# Designing a minibinder for YceD

The target is large ribosomal RNA subunit accumulation protein YceD from *Anaerobiospirillum*.

Target sequence: MPTASVLLPQEIDLDKSIALNSVYKQARLDAALLPRLAQSCVRLEGDVLADVSFENDLNSMRLIKGHVSADVVLTCQRCGDDYVEHLELDFVLTPDLERAKAYHLEHKYEFIDDDGSGKIDLYNLIEDSLILEIPSFPKHPEDSPECAVAGNSWSYGEVEEDEGSNPFAALASLKGKLGDADK

Starting binder: NERKEKKRLRLKRIIRILKKKLNKVQRLLRKQKGGGKSREKILIMKQKKKLERMVKEYEEELKKVN

Predicted structure:
């Protein structure tokens, strides 16, 4: 089954999935339901994929465990060229806030709520988690050949309008263009 | 009620994570002082502003839960 990737449903019946110990393996997320992630990167590269399992733990807490992977194109903050960043994360969710409190485990889990119908929606949570996984200062991997050039020869004028980034020359407090030697 | 509390906890967690990232970016900005290039400092400031905006948006969402 070369592409037996199932679409992760937006609505999942929580108690039924737990009773069946349901498992989604390499389920594809519908990109139309991930608009905030799309706005947080140059583009998605390929599919967002999730492994999701449903179970009860030893404390009778209902658990939703997941592993999510995605490739996103980001702009390298050292060299200015786009590159692919691989995002990977895990989560453990539960609806059982009061039980977690009773066991003093509320810090261990993230909490999810159904919509009053017993259905859950993992899309917003996964999207938030992926956005949070994006590096605060994206850069090519260490020793990347593309980015190694940025260590030295990047200065061939590819920085936007050069002292455009210097709001000024006109910052100007300095006699305009008097390039004093000590500058 | 419990539903609102779960939503508050989730938003607070997101805000905490974003503030932690913001602190990292602020430390990077301070380290640019003696040896940083003007361009690199501008890019770090841009990331700082992005994170500040995200924090503000989630804090506004948190206020709506009440």
């Amino acid at each position: 089954m070369p592409t037996a990737s199932v679409l992760l449903p937006q609505e999942i019946d929580l108690d039924k999935s737990i009773a069946l110990n349901s498992v989604y393996k390499q389920a594809r997320l519908d990109a139309a339901l991930l608009p905030r992630l799309a706005q947080s990167c140059v583009r998605l590269e390929g599919d967002v994929l999730a492994d999701v399992s449903f179970e009860n733990d030893l404390n009778s807490m209902r658990l939703i465990k997941g592993h999510v992977s995605a490739d996103v194109v980001l702009t390298c903050q050292r060299c200015g060229d786009d590159y692919v960043e691989h995002l990977e994360l895990d989560f453990v969710l539960t609806p059982d806030l009061e039980r977690a409190k009773a066991y003093h485990l509320e810090h261990k889990y993230e909490f999810i709520d159904d919509d009053g119908s017993g259905k859950i929606d993992l899309y917003n949570l996964i999207e938030d988690s992926l956005i949070l996984e994006i590096p605060s200062f994206p850069k090519h991997p260490e020793d990347s050949p593309e980015c190694a050039v940025a260590g030295n020869s990047w200065s061939y004028g590819e920085v936007e309008e050069d002292e455009g980034s210097n709001p000024f020359a006109a910052l100007a407090s300095l006699k305009g263009k008097l390039g004093d030697a000590d500058k | 009620n419990e539903r609102k509390e779960k939503k508050r906890l989730r938003l607070k967690r997101i805000i905490r994570i974003l503030k932690k990232k913001l602190n990292k970016v602020q430390r990077l900005l301070r380290k640019q002082k003696g040896g940083g290039k003007s361009r690199e400092k501008i890019l770090i400031m841009k990331q700082k502003k992005k994170l500040e905006r995200m924090v503000k948006e989630y804090e506004e969402e948190l206020k709506k839960v009440n």

All structures and binding effects described here are computed rather than measured.

## The target loops around Gln77 and Phe137

Q: What does Q47M, in the binder's second helix, do to the starting design?

A: It is predicted to be very damaging. Glutamine only grazes the target, while methionine rests against target Ser136, Pro167 and Phe168. However, the binder shifts, its Tyr58 loses a hydrogen bond to target Arg36, and its first helix loses some packing. These distant losses may outweigh the local gain.

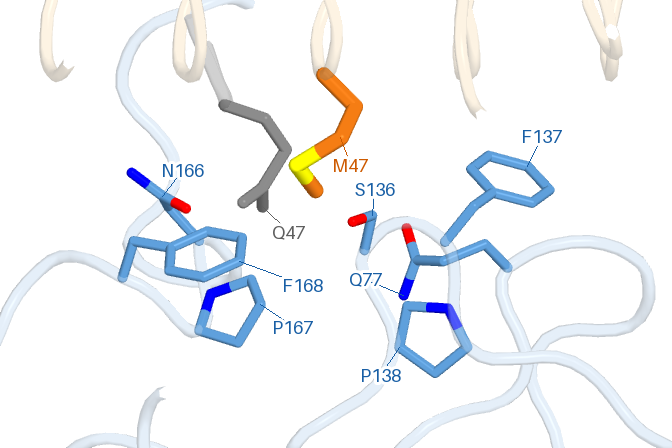
Q47M, with the old side chain gray, the new one orange and target residues, including Ser136, Pro167 and Phe168, blue. The close-ups each come from a single predicted structure, whose polar contacts are dashed; the text follows the consensus of the predictions, so the two can differ.

Q: How about K7R in the first helix, with R39I and L43G in the second?

A: This trial comes out ahead in the prediction and becomes the best design so far. Binder position 7 has no lasting contact either way, Ile39 gives up target Trp154, and Gly43 only skims target Gln77. The binder resettles with its Gln47 against target Pro138. Removing bulk may allow a better fit, though no substitution is tested alone.

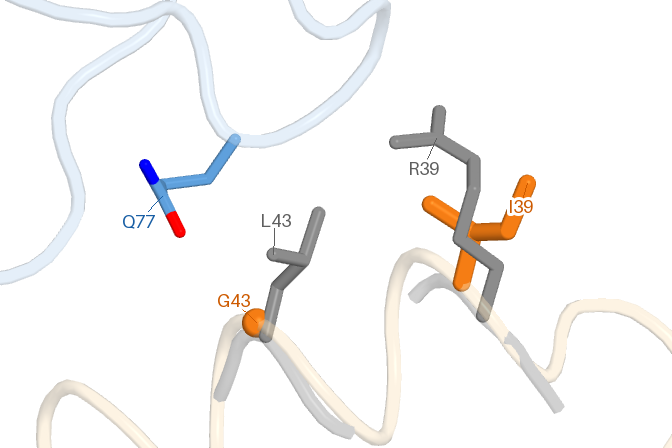
R39I and L43G near target Gln77, with the old binder overlaid on the new pose.

## From target Leu97 and Asp128 across to Phe137

Q: What follows from K6Y, I42F and K49S?

A: The variant scores far below the best design so far. Like lysine, binder Tyr6 hydrogen-bonds to the backbone of target Pro95, but it cannot keep the salt bridge to target Asp113. Binder Leu9 also leaves target Phe111. Positions 42 and 49 make no regular contact, which casts suspicion on K6Y without isolating it.

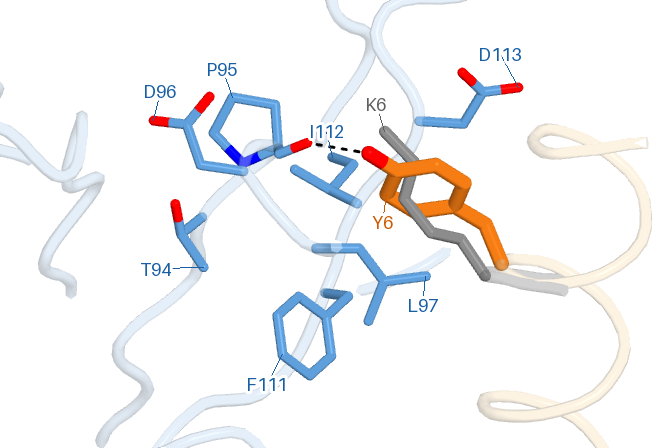
K6Y among target Pro95, Leu97, Phe111 and Asp113.

Q: And R3S, R10N and E40V?

A: They are predicted to be strongly deleterious. Binder Arg3 and Arg10 form salt bridges with target Asp113 and Asp128, respectively. Serine manages a hydrogen bond, asparagine hardly reaches, and position 40 stays marginal. Losing positive charge opposite these acids is a plausible cause.

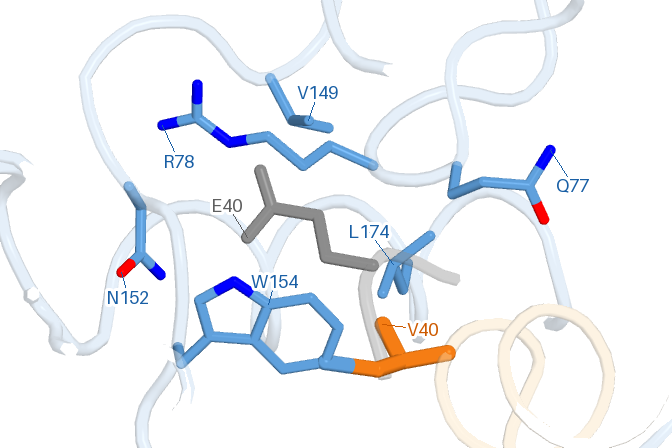
E40V near target Gln77, Arg78 and Trp154.

Q: Where do L28A, I44H, K46Q and M54L lead?

A: The set is predicted to be beneficial and is carried forward. Binder Leu54 settles against target Ile131, which methionine only brushed. His44 keeps isoleucine's contact with target Phe137, Ala28 loses leucine's, and Gln46 just reaches target Gln77. Better hydrophobic packing on Ile131 may help, but the credit belongs to the group.

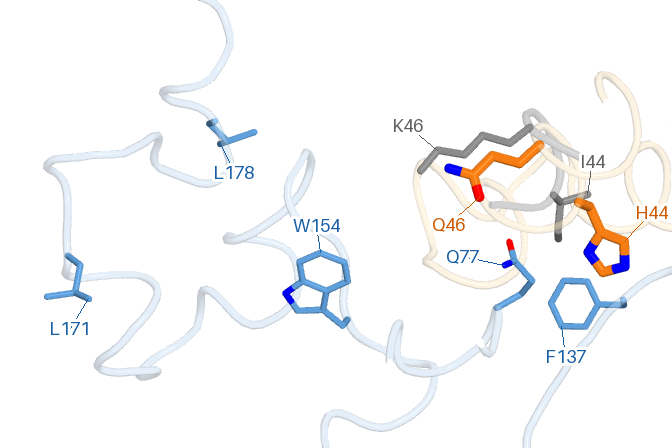
I44H and K46Q with target Gln77 and Phe137.

Q: What happens with E2F, L9W and R10K, all in the first helix?

A: This is expected to be a much weaker binder, and it cannot be placed reliably on the target. Binder Leu9 had lain against target Leu97 and Phe111, where tryptophan may be too large. Lys10 keeps the charge but may not reproduce arginine's pairing with target Asp128.

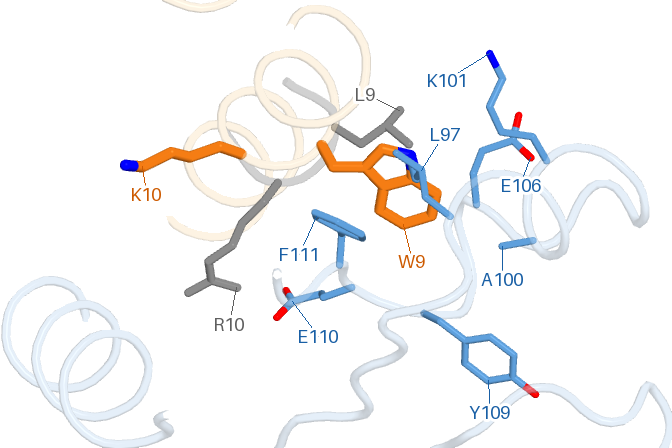
L9W and R10K with target Leu97, Glu110 and Phe111.

Q: How do K6L, H44M and Q47L fare?

A: They come out far behind in the prediction. Binder Leu6 still touches target Leu97 and Phe111 but loses Asp113 and the hydrogen bond to Pro95. Binder Met44 and Leu47 both gain contact with target Gln77, while Glu5 and Leu9 lift off target Leu97. The loosened first helix may be the cost.

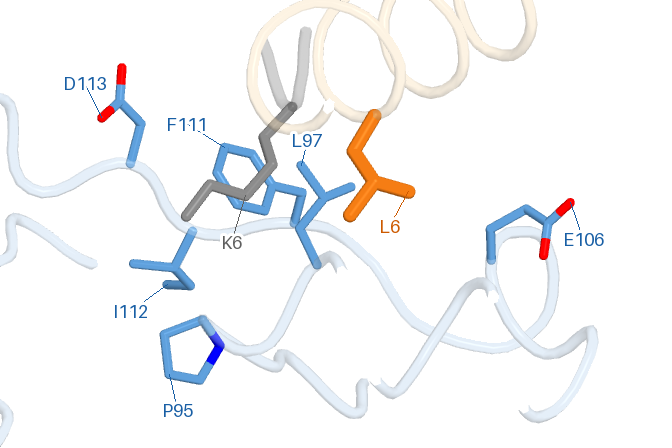
K6L beside target Pro95, Leu97 and Phe111.

## The second helix and its surroundings

Q: What does I42V do alone?

A: It is predicted to be neutral and is not kept. Neither side chain holds a contact with the target, so trimming a methyl group here probably matters little.

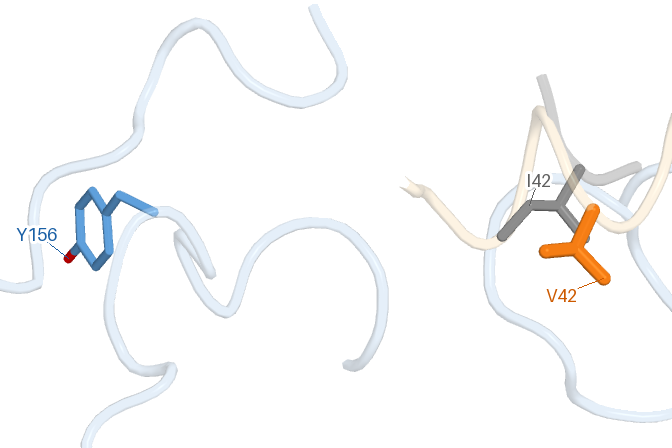
I42V with target Tyr156.

Q: What of E2D, R7Q, R13L and Q47R?

A: The variant scores about level with the best design so far, which stays. Binder Leu13 trades a salt bridge to target Glu110 for contact with Leu174, while binder Arg47 hydrogen-bonds to the target backbone from Ile134 to Ser136. Gln7 meets target Asp113, and Asp2 still faces the like charge of target Glu98. Gains and losses may cancel.

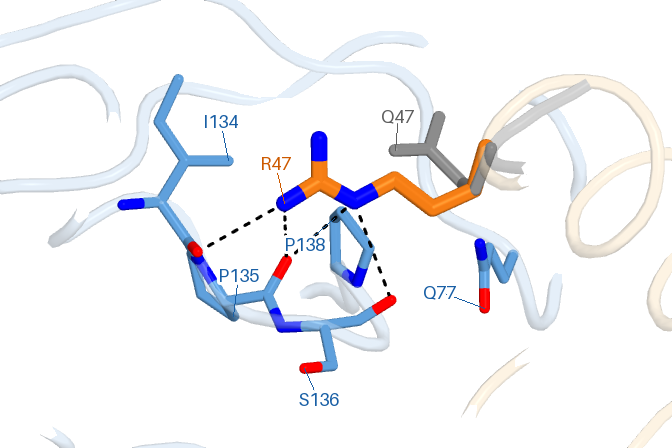
Q47R by target Ile134, Pro135 and Ser136, with the old binder overlaid on the new pose.

Q: What is the effect of Y58Q, late in the second helix?

A: This substitution is predicted to be severely damaging. Binder Tyr58 hydrogen-bonds to target Arg36 and Asp128 and leans on the latter, whereas glutamine holds nothing. New salt bridges elsewhere do not compensate. The ring probably supplies both packing and the reach to place a hydroxyl at this charged pair.

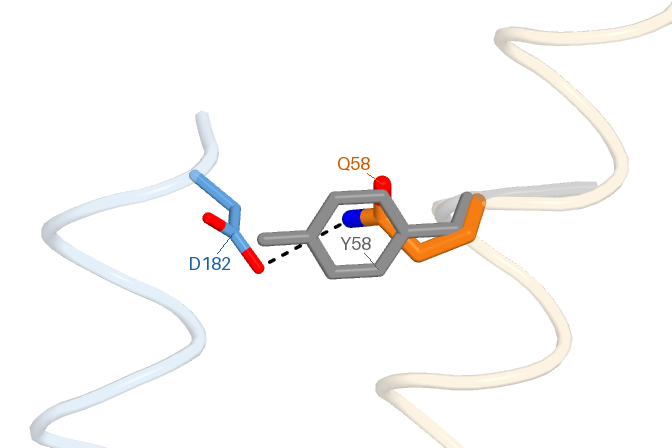
Y58Q with target Asp182, the old binder overlaid on the new pose.

Q: Suppose E40I, G43N, R53H and Y58A come together?

A: The result scores far below the best design so far. Binder Ile40 meets target Arg78, Asn43 hydrogen-bonds to target Gln77, and His53 loses a faint contact. Ala58 forfeits tyrosine's hydrogen bonds, and binder Ile14 leaves target Asp128 and Leu132. Given Y58Q, the missing tyrosine is a likely contributor.

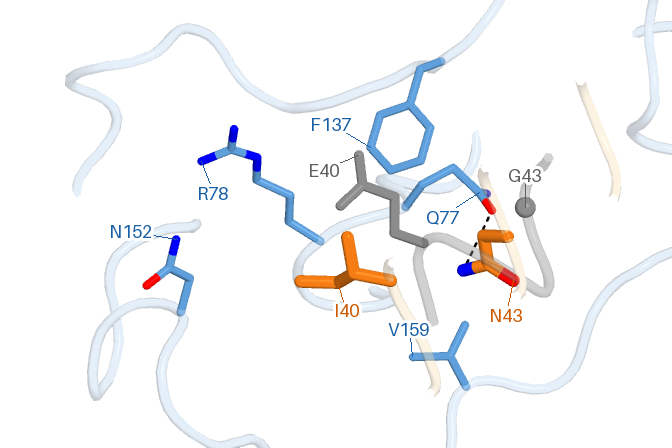
E40I and G43N near target Gln77, Arg78 and Phe137.

## Target Leu132, Asp128 and the flanking charges

Q: What comes of E2R, R3Q, R13A and L18I?

A: A much weaker binder is expected, with no dependable placement. The substitutions alter binder Arg3, which lay on target Asp113, Arg13, which paired with target Glu110, and Leu18, which covered target Leu132. Arg13 was replaced earlier without net harm, so its salt bridge alone seems an insufficient explanation.

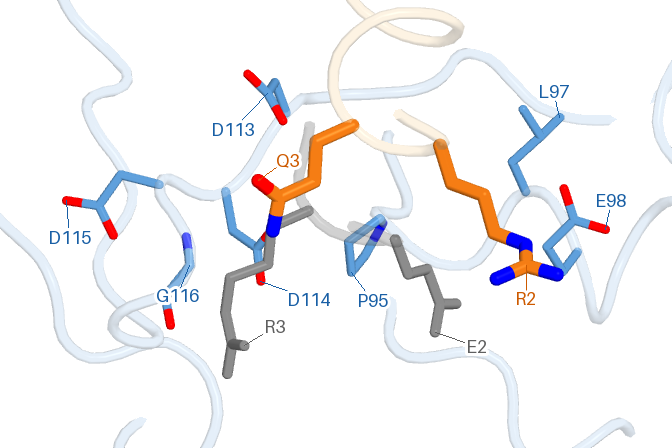
R3Q and E2R near target Glu98, Asp113 and Gly116.

Q: How does the binder respond to R10G, I14Y, L18M and H44I?

A: The set is predicted to be highly deleterious, and the binding geometry is uncertain. Gly10 cannot pair with target Asp128 and may destabilize the helix. Binder Ile14 and Leu18 had both fitted against target Leu132, where tyrosine might crowd. Isoleucine at 44, present at the start, is less suspect.

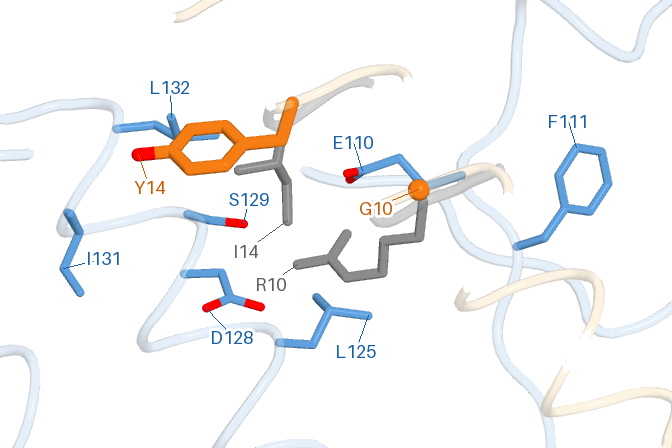
I14Y and R10G near target Asp128 and Leu132, with the variant overlaid on the earlier pose.

Q: And E2S, I39K, L54E and Y58R?

A: They fall far behind in the prediction, with no trustworthy arrangement to inspect. Binder Glu54 would bring charge to hydrophobic target Ile131, while Arg58 and Lys39 would approach target Arg36 and Arg78, respectively. Any of these mismatches could contribute.

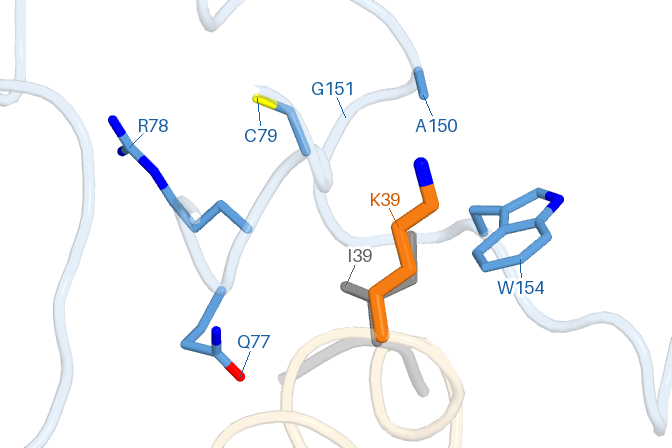
I39K near target Gln77, Arg78 and Cys79, with the variant overlaid on the earlier pose.

Q: What do K21L, Q46N and Y58D produce?

A: They are predicted to be very damaging, leaving the binder's position unresolved. Leucine's side chain cannot replace the hydrogen bond from binder Lys21 to the backbone of target Leu132, and Asp58 could repel target Asp128. Binder Gln46 had little contact to lose.

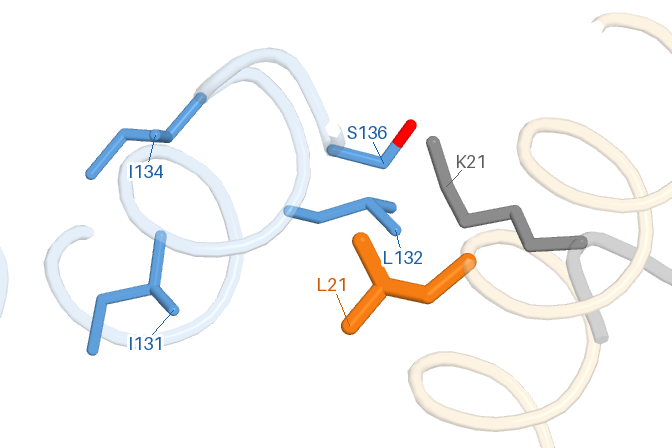
K21L with target Leu132 and Ile134.

## Along the binder's loop and second helix

Q: What about R7K and I39M, with K37P in the connecting loop?

A: They are predicted to be tolerated, with no real gain, and are not adopted. These binder positions at most graze the target before and after, which may explain the indifference.

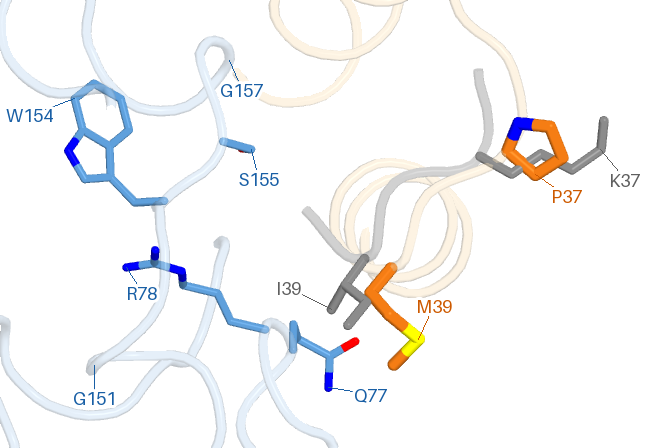
I39M and K37P near target Gln77, Arg78 and Ser155.

Q: How do R3D, K37T, I42E and Y58K compare?

A: The variant scores far below the best design so far and finds no convincing placement. Binder Asp3 would bring negative charge toward target Asp113, and Tyr58 is again missing. Positions 37 and 42 accepted other substitutions, making them less likely causes.

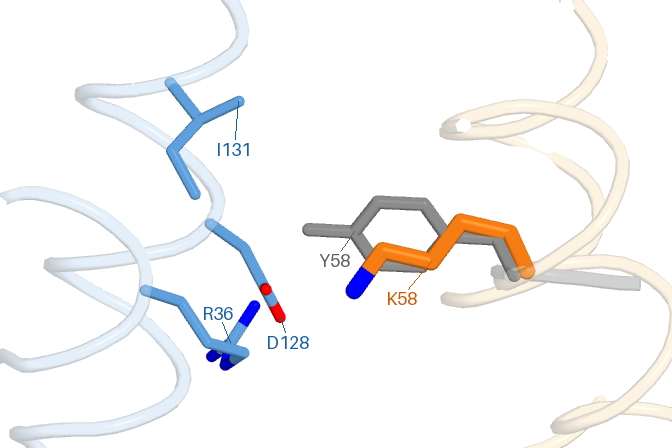
Y58K by target Arg36, Asp128 and Ile131, with the variant overlaid on the earlier pose.

Q: What does Q47M do when made on the best design so far?

A: Here it is predicted to be advantageous and is kept. Like glutamine, methionine lies against target Ser136 and Pro138. The binder shifts so that its Lys24, Val25 and Ala28 meet target Phe137, though its Arg13 and Glu40 lose some packing. The same substitution scored far below the starting design, so the intervening changes presumably let methionine fit without disturbing binder Tyr58.

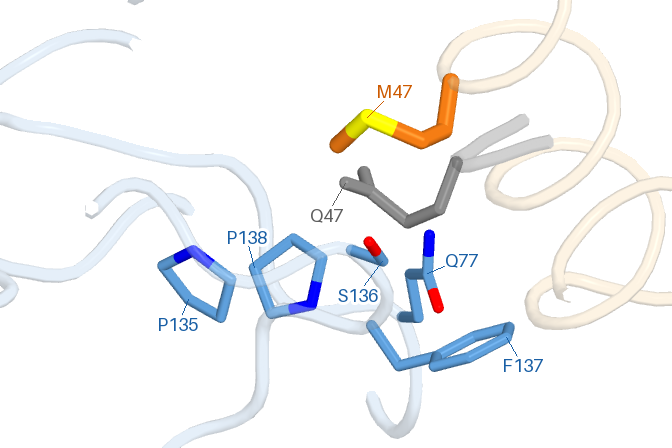
Q47M beside target Ser136, Phe137 and Pro138.

## The whole interface

The best design overall carries K7R, L28A, R39I, L43G, I44H, K46Q, Q47M and M54L, and is expected to be a much stronger binder than the start.

Final binder: NERKEKRRLRLKRIIRILKKKLNKVQRALRKQKGGGKSIEKIGHMQMKKKLERLVKEYEEELKKVN

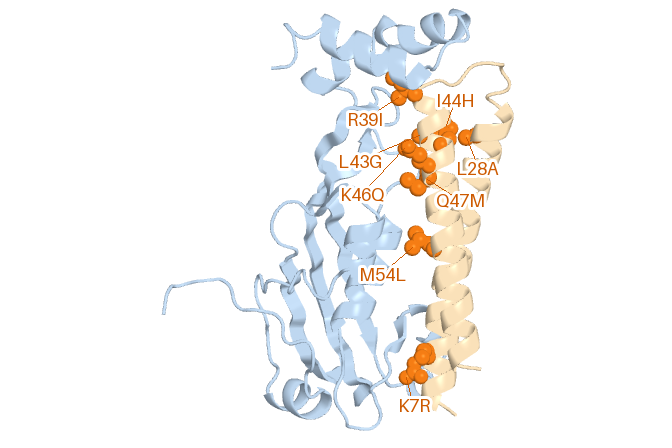
The final complex, with the target pale blue, the binder pale orange and side chains that differ from the start as orange spheres.

The predictions most clearly favor tyrosine at binder position 58, hydrogen-bonded to target Arg36 and Asp128. Every variant replacing it falls far behind, including a single substitution. They also favor binder Lys6 at target Pro95 and binder Arg10 at target Asp128, although that evidence comes from combined substitutions.

Nonpolar target patches appear to want moderately sized hydrophobic partners: binder Ile14, Ile17 and Leu18 on target Leu132, Leu54 on target Ile131, and Val25 and Ala28, joined by His44, around target Phe137. Binder Met47 is favored at target Ser136 and Pro138 only in the remodelled background, while positions 7, 37, 39 and 42 allow some variety.

The predictions argue against stripping the first helix of its polar anchors, crowding its contact face, or adding charges beside like charges or nonpolar patches. They also disfavor a local gain that pulls the binder away from its contacts elsewhere.